The surface this binder covers on the tail fiber protein is a largely nonpolar spread of beta strands and neighboring loops, including both ends of the target chain. The binder, a 63-residue miniprotein, lays two helices across it. Every structure and binding effect here is computed, not measured.

Target sequence: MEVAPASASVSGNGASEVLHTVNIPPGETWLVAVVGAGSTSASGSYLPQIRIGDAATPQNSGHFAAAAIMSESGDVVFISLSGGSSSFTGHVYTVKM

Starting binder: SKEDYEALLLAENIIYDDAEEIVKEIEDDGDEEDEKMKKEIKENADKAVKQLRKEFEEFLKKQ

Structure prediction before any mutation:
Amino acid sequence: MEVAPASASVSGNGASEVLHTVNIPPGETWLVAVVGAGSTSASGSYLPQIRIGDAATPQNSGHFAAAAIMSESGDVVFISLSGGSSSFTGHVYTVKM
Amino acid sequence: SKEDYEALLLAENIIYDDAEEIVKEIEDDGDEEDEKMKKEIKENADKAVKQLRKEFEEFLKKQ
Repeated sequence: MEVAPASASVSGNGASEVLHTVNIPPGETWLVAVVGAGSTSASGSYLPQIRIGDAATPQNSGHFAAAAIMSESGDVVFISLSGGSSSFTGHVYTVKM
Repeated sequence: SKEDYEALLLAENIIYDDAEEIVKEIEDDGDEEDEKMKKEIKENADKAVKQLRKEFEEFLKKQ
């Protein structure tokens, strides 16, 4: 049974910063989850996003972010900070389906 | 398949377990802002799990 997750620690500080990239091999579908805490910039709260290609899908706002997707083979999945100055510290989990 | 459901449950548990760990670190102060952060964390974890379940159902339909 290959259900054990792989994990990686992520952290970042800044606007529109790529924190982690997940490359899904051809012919596979992966589950990708992100959990972590973030801090606000001087003007507000900003959240990391899970993106597939160029699309942006905001998942959370405030001091904590949690986001999860299932993504198909050949997709590039990345986690980035959205807007303003902010910081994020957390973990990315991947489970092969 | 059963392996697919097991992967979903594992991810849900990871999200909730990590959210609980973060909440524990906030409880030391007992401040109103800390209570708001705890609620935000739980709400965001629930949203992530709900979104994941929706995507999993679409994944099963493609099987």

All mutations are in the binder. Each mutant is built on the running best, initially the starting sequence, and compared with it.

Introduced into this binder, N44H with F56N is a large predicted setback for binding. Both sit in helix 2, where N44 hydrogen-bonds to the backbone of target S61 and F64, and F56 rests against target M70 and M97. The mutant has no reliable modelled pose. Putting a polar group between methionines could be costly, but I can't separate the two mutations.

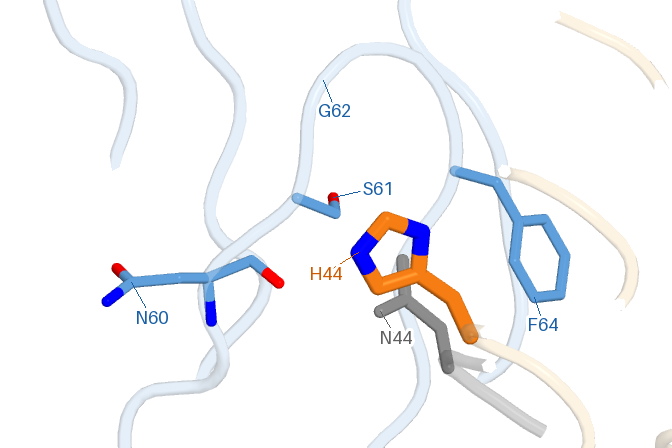
N44H beside target N60, S61, G62 and F64, with the old side chain gray, the new one orange and target residues blue. Here and below, any dashes link polar atoms that lie close in one sampled model; a bond that most other predictions lack is treated as absent in the text.

E3R with I22Y, both in helix 1, likely makes a tighter binder. R3 keeps the contact with target M1, adds a hydrogen bond to its backbone and reaches V3. Y22 retains target G36 and F64 while spreading onto V35 and A37, as a broad ring can on small residues. Either mutation could be responsible, and both carry forward.

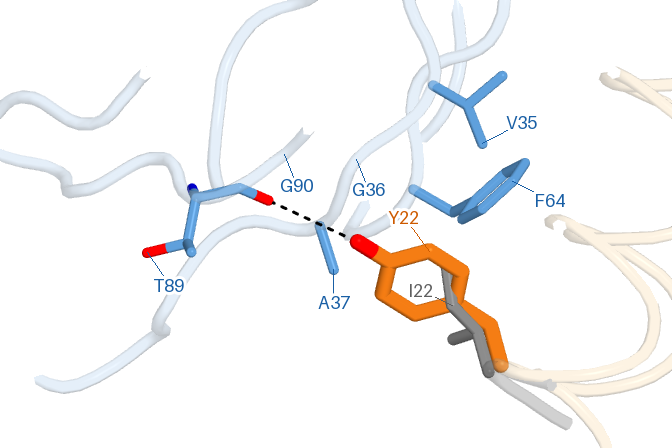
I22Y with target V35, G36, A37, F64, T89 and G90.

On this prediction, K47E with F59M would make binding weaker. Position 47 only grazes target N60 with either charge. Near the end of helix 2, M59 still meets target M70 and M97 but loses T29, so the missing aromatic ring is my main suspect.

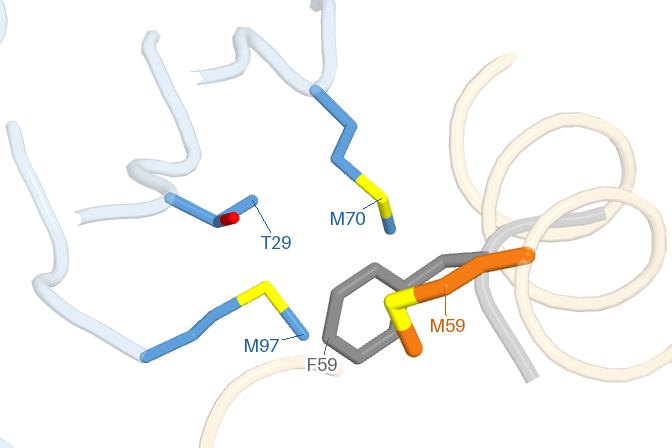
F59M with target T29, M70 and M97.

Relative to the running best, R3K with I14E seems to disfavor complex formation in the model. K3 loses the hydrogen bond to target M1 and hardly reaches M1 or V3. In helix 1, E14 keeps target Y93 but lets go of P5, placing a charge where a hydrophobe fitted. Both changes plausibly hurt.

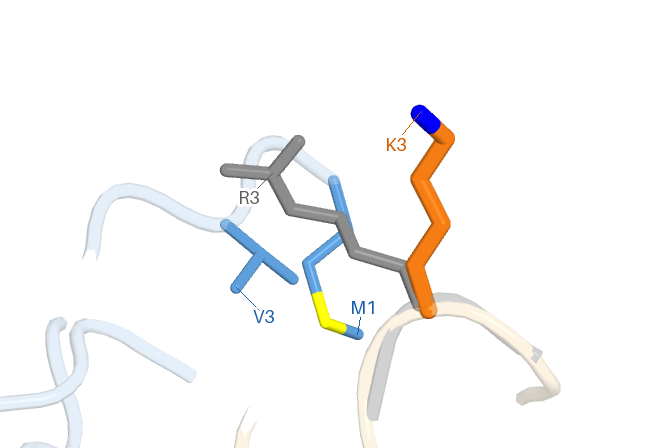
R3K near target M1 and V3, with the old binder laid onto the new pose.

A11V with I41Q is predicted to be a neutral change for binding. In helix 1, V11 adds target V95 to the L31 contact that alanine makes. In helix 2, Q41 leans on target F64 as isoleucine does. The interface changes little, and the running best stands.

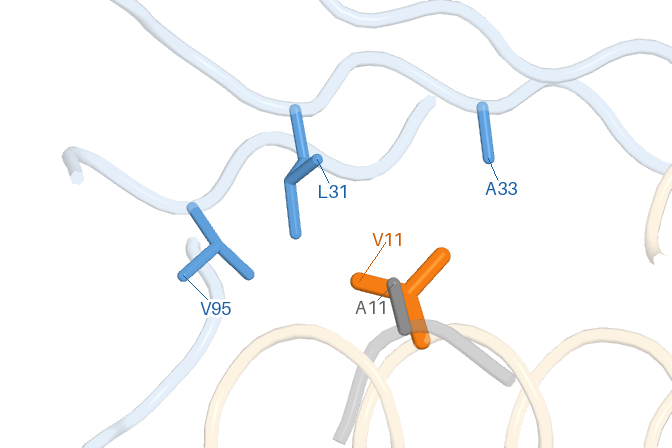
A11V with target L31, A33 and V95.

L9S with A11M likely gives a tighter binder than the running best. Position 9 has no lasting target contact either way. M11, however, extends beyond target L31 to V32, A33, Y93, T94 and V95. A long, flexible hydrophobe settling across these strands is the probable cause, even though the salt bridge from binder K62 to target E72 drops out. Both mutations are kept.

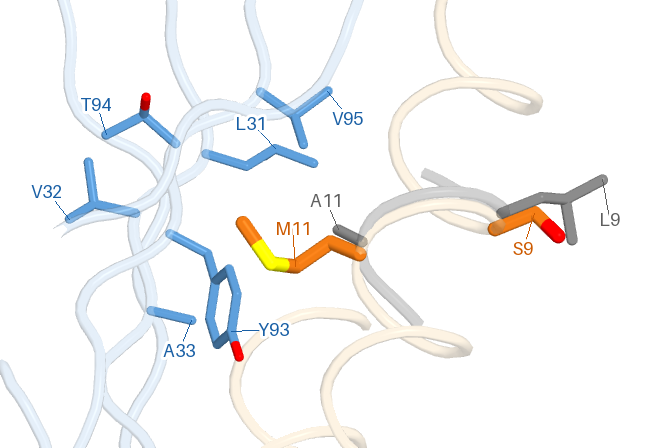
A11M and L9S, with target L31, V32, A33, Y93, T94 and V95.

A19P with I41E would, as computed, weaken binding. Both positions still touch target F64, and P19 adds V35, so these contacts don't explain the result. Proline may strain helix 1, and glutamate may pay for shedding water beside a nonpolar ring.

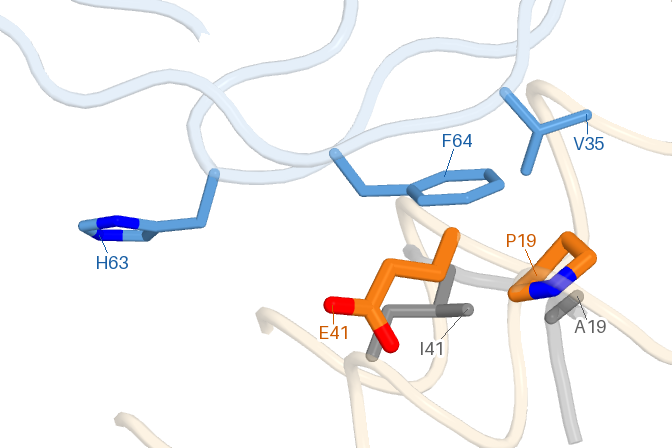
A19P and I41E with target V35, H63 and F64.

L8R with Y22W seems to leave predicted complex formation unaffected. In helix 1, position 8 just brushes target L31 before and after. W22 covers target G36, A37 and F64 as tyrosine does, so the bigger ring finds nothing new. Neither mutation is kept.

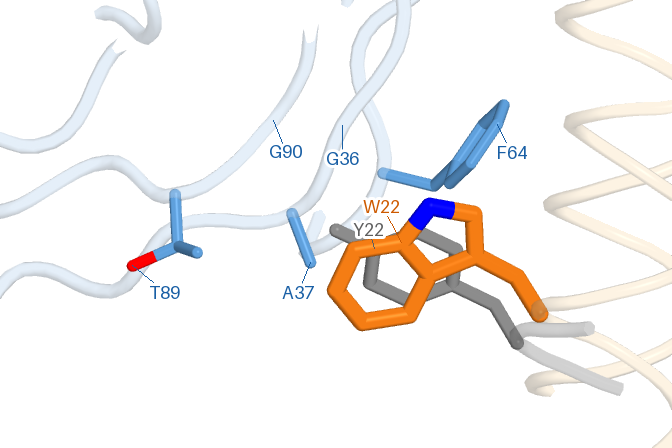
Y22W with target G36, A37, F64, T89 and G90.

Introduced together, A7V and N44L are neutral for modelled binding, and the running best stays. In helix 1, V7 turns glancing contacts with target L31, V95 and M97 into real packing and adds V3. L44 lies against target N60, S61 and F64 but cannot make asparagine's backbone hydrogen bonds. A gain and a loss may be cancelling.

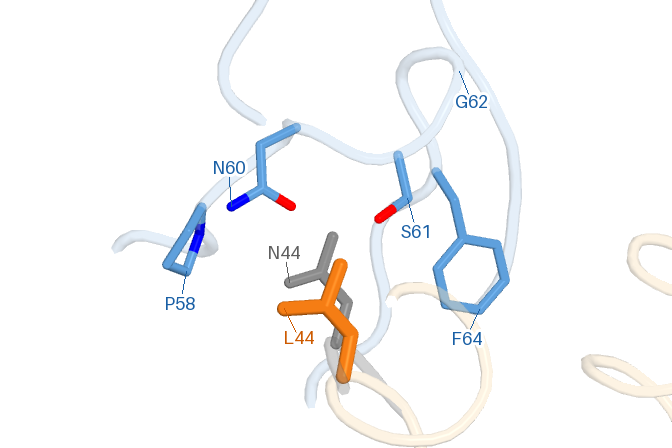
N44L with target P58, N60, S61, G62 and F64.

M11I with N44T likely leaves the binder neither tighter nor looser, so it is passed over. I11 holds target L31, V32, A33 and V95 while losing Y93 and T94. T44 trades the backbone hydrogen bonds for packing against target P58, F64 and A65. Those bonds look dispensable, as does some of methionine's reach.

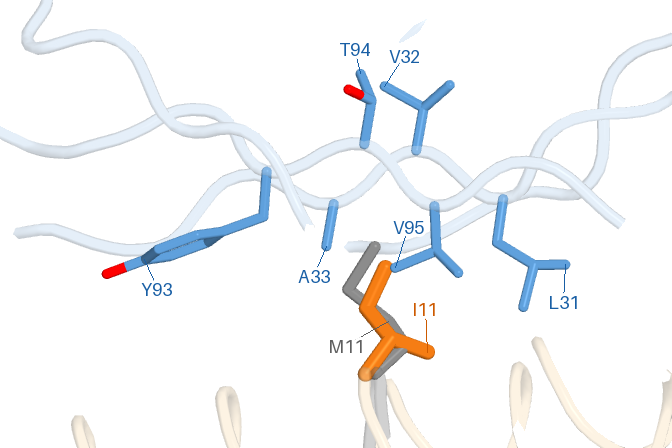
M11I with target L31, V32, A33, Y93, T94 and V95.

On this prediction, D18S with K61A would make binding no different, and neither is adopted. In helix 1, S18 keeps target V35 but gives up both packing and a hydrogen bond with Y93. Position 61 in helix 2 stays clear of the target. The bond to Y93 apparently adds little, perhaps because water can replace it.

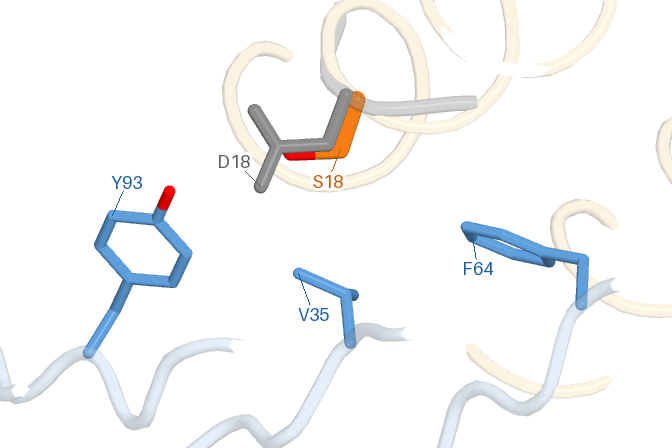
D18S with target V35, F64 and Y93.

D18E with F56L appears not to shift complex formation in the model, leaving the running best in place. E18 reproduces aspartate's contacts with target V35 and Y93, hydrogen bond included. L56 keeps target M70 but loses M97, while binder L52 picks up target L31 and M70, possibly compensating.

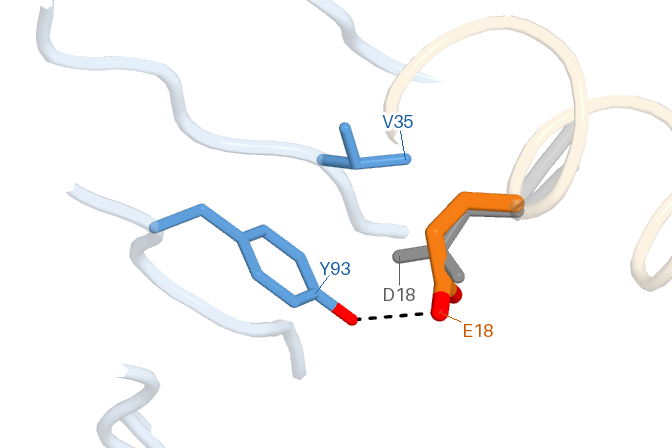
D18E with target V35 and Y93.

R3K with M11K is a large setback for predicted binding. No dependable pose emerges, so I can only reason from the old contacts: R3 touches target V3, and M11 lies among L31, A33, V95 and their neighbors. Burying a lysine there is the likelier problem, although R3K is not tested alone.

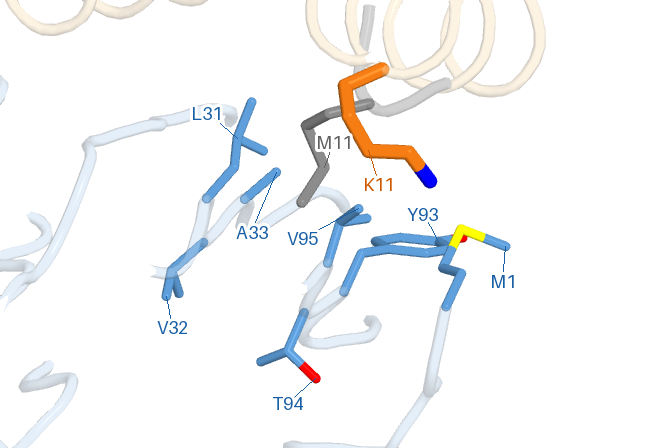
M11K with target M1, L31, V32, A33, Y93, T94 and V95.

E6L with L10V likely makes the binder tighter. Early in helix 1, E6 has no persistent partner, whereas L6 meets target M1 and V3. V10 keeps target P5 and swaps V95 for V3, and binder R3 gains a hydrogen bond to the backbone of target K96. The pair seems to give the target's N-terminus a better nonpolar surface to lie on, and both carry forward.

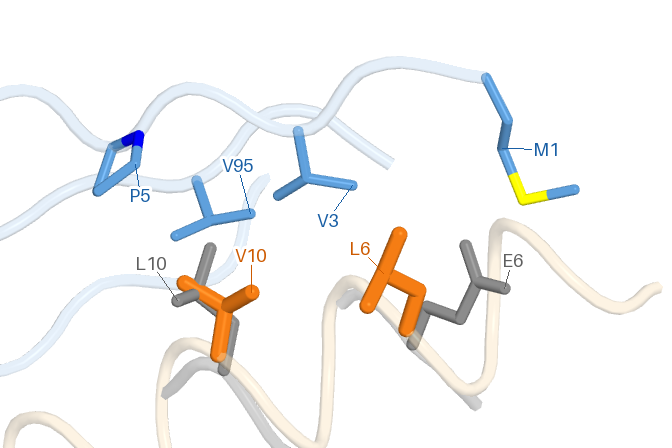
L10V and E6L with target M1, V3, P5 and V95.

E40D with F59W would make no difference to computed binding, so neither is retained. In helix 2, the shorter D40 loses what was only a faint touch on target S61 and G62. W59 covers target T29, M70 and M97 just as phenylalanine does, suggesting room for a larger ring but no reward.

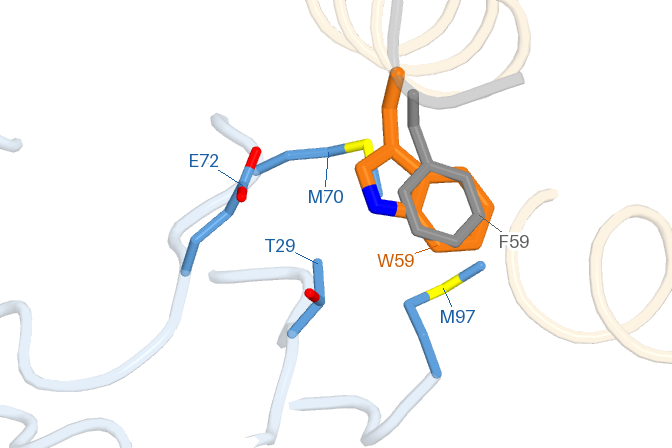
F59W with target T29, M70, E72 and M97.

Relative to the running best, I15R with F59Y seems to strongly disfavor complex formation in the prediction. In helix 1, I15 sits on target A33, while R15 finds no stable contact. Y59 preserves target T29, M70 and M97. I suspect the exchange of a snug hydrophobe for a long, charged side chain at 15, though the new hydroxyl at 59 can't be cleared.

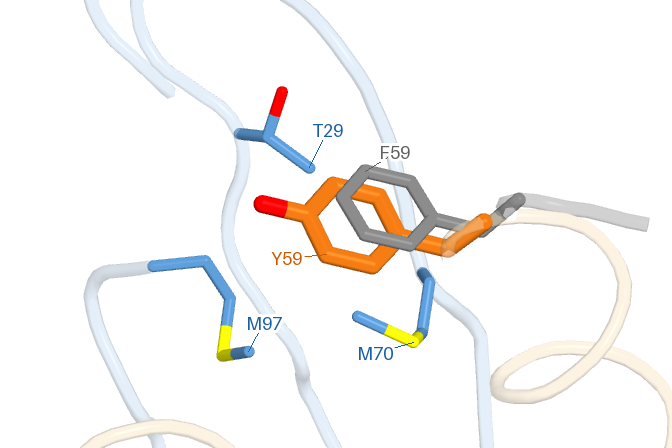
F59Y with target T29, M70 and M97.

Introduced into this binder, I41A with K47N is a predicted improvement. A41 still touches target F64, and N47 loses lysine's marginal contact with P58. Elsewhere binder I15 gains target V35, while Y22 loses G36 and N44 loses its packing on F64. The contacts offer no clear explanation, though a smaller residue at 41 may let the helices settle differently. Both mutations are kept.

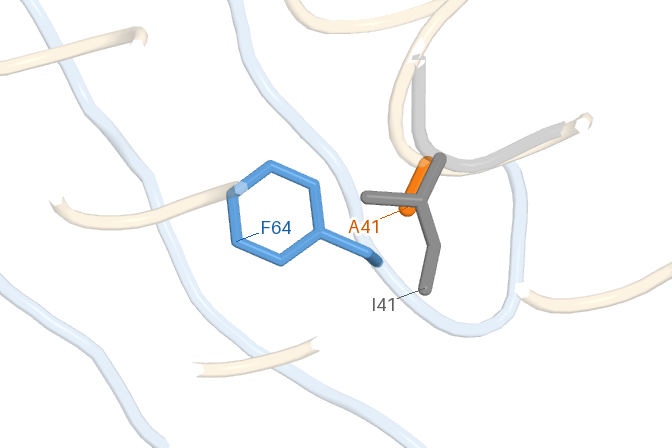
I41A with target F64.

That mutant is the overall best, carrying E3R, E6L, L9S, L10V, A11M, I22Y, I41A and K47N. It is predicted to bind far better than the start, with a confidently modelled interface.

Final binder: SKRDYLALSVMENIIYDDAEEYVKEIEDDGDEEDEKMKKEAKENADNAVKQLRKEFEEFLKKQ

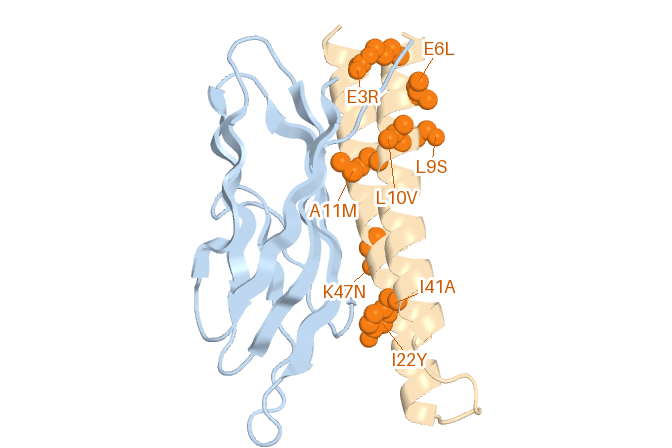
The final complex, with the target pale blue, the binder pale orange and side chains that differ from the start as orange spheres.

So what does this target want? Allowing for the mutations always coming in pairs, the predictions favor a continuous nonpolar face on helix 1: L6 and V10 against the target's N-terminus, methionine or isoleucine at 11 over target L31, A33 and V95, and hydrophobes at 14 and 15 for target P5, Y93 and A33. They also favor arginine at 3 and an aromatic at 22 near target A37 and F64.

On helix 2, they favor a small residue at 41, phenylalanine or leucine at 56, and phenylalanine or tryptophan at 59, facing the target's M70 and M97 patch. Binder A48 and L52, never varied, cover the strand in between. The hydrogen bonds from binder 18 and 44 appear negotiable. Going by the mutants predicted to do worse, I would avoid charges at 11, 14 and 15 and proline in helix 1, and be wary of K3, E41, H44, N56, M59 and Y59 in the binder.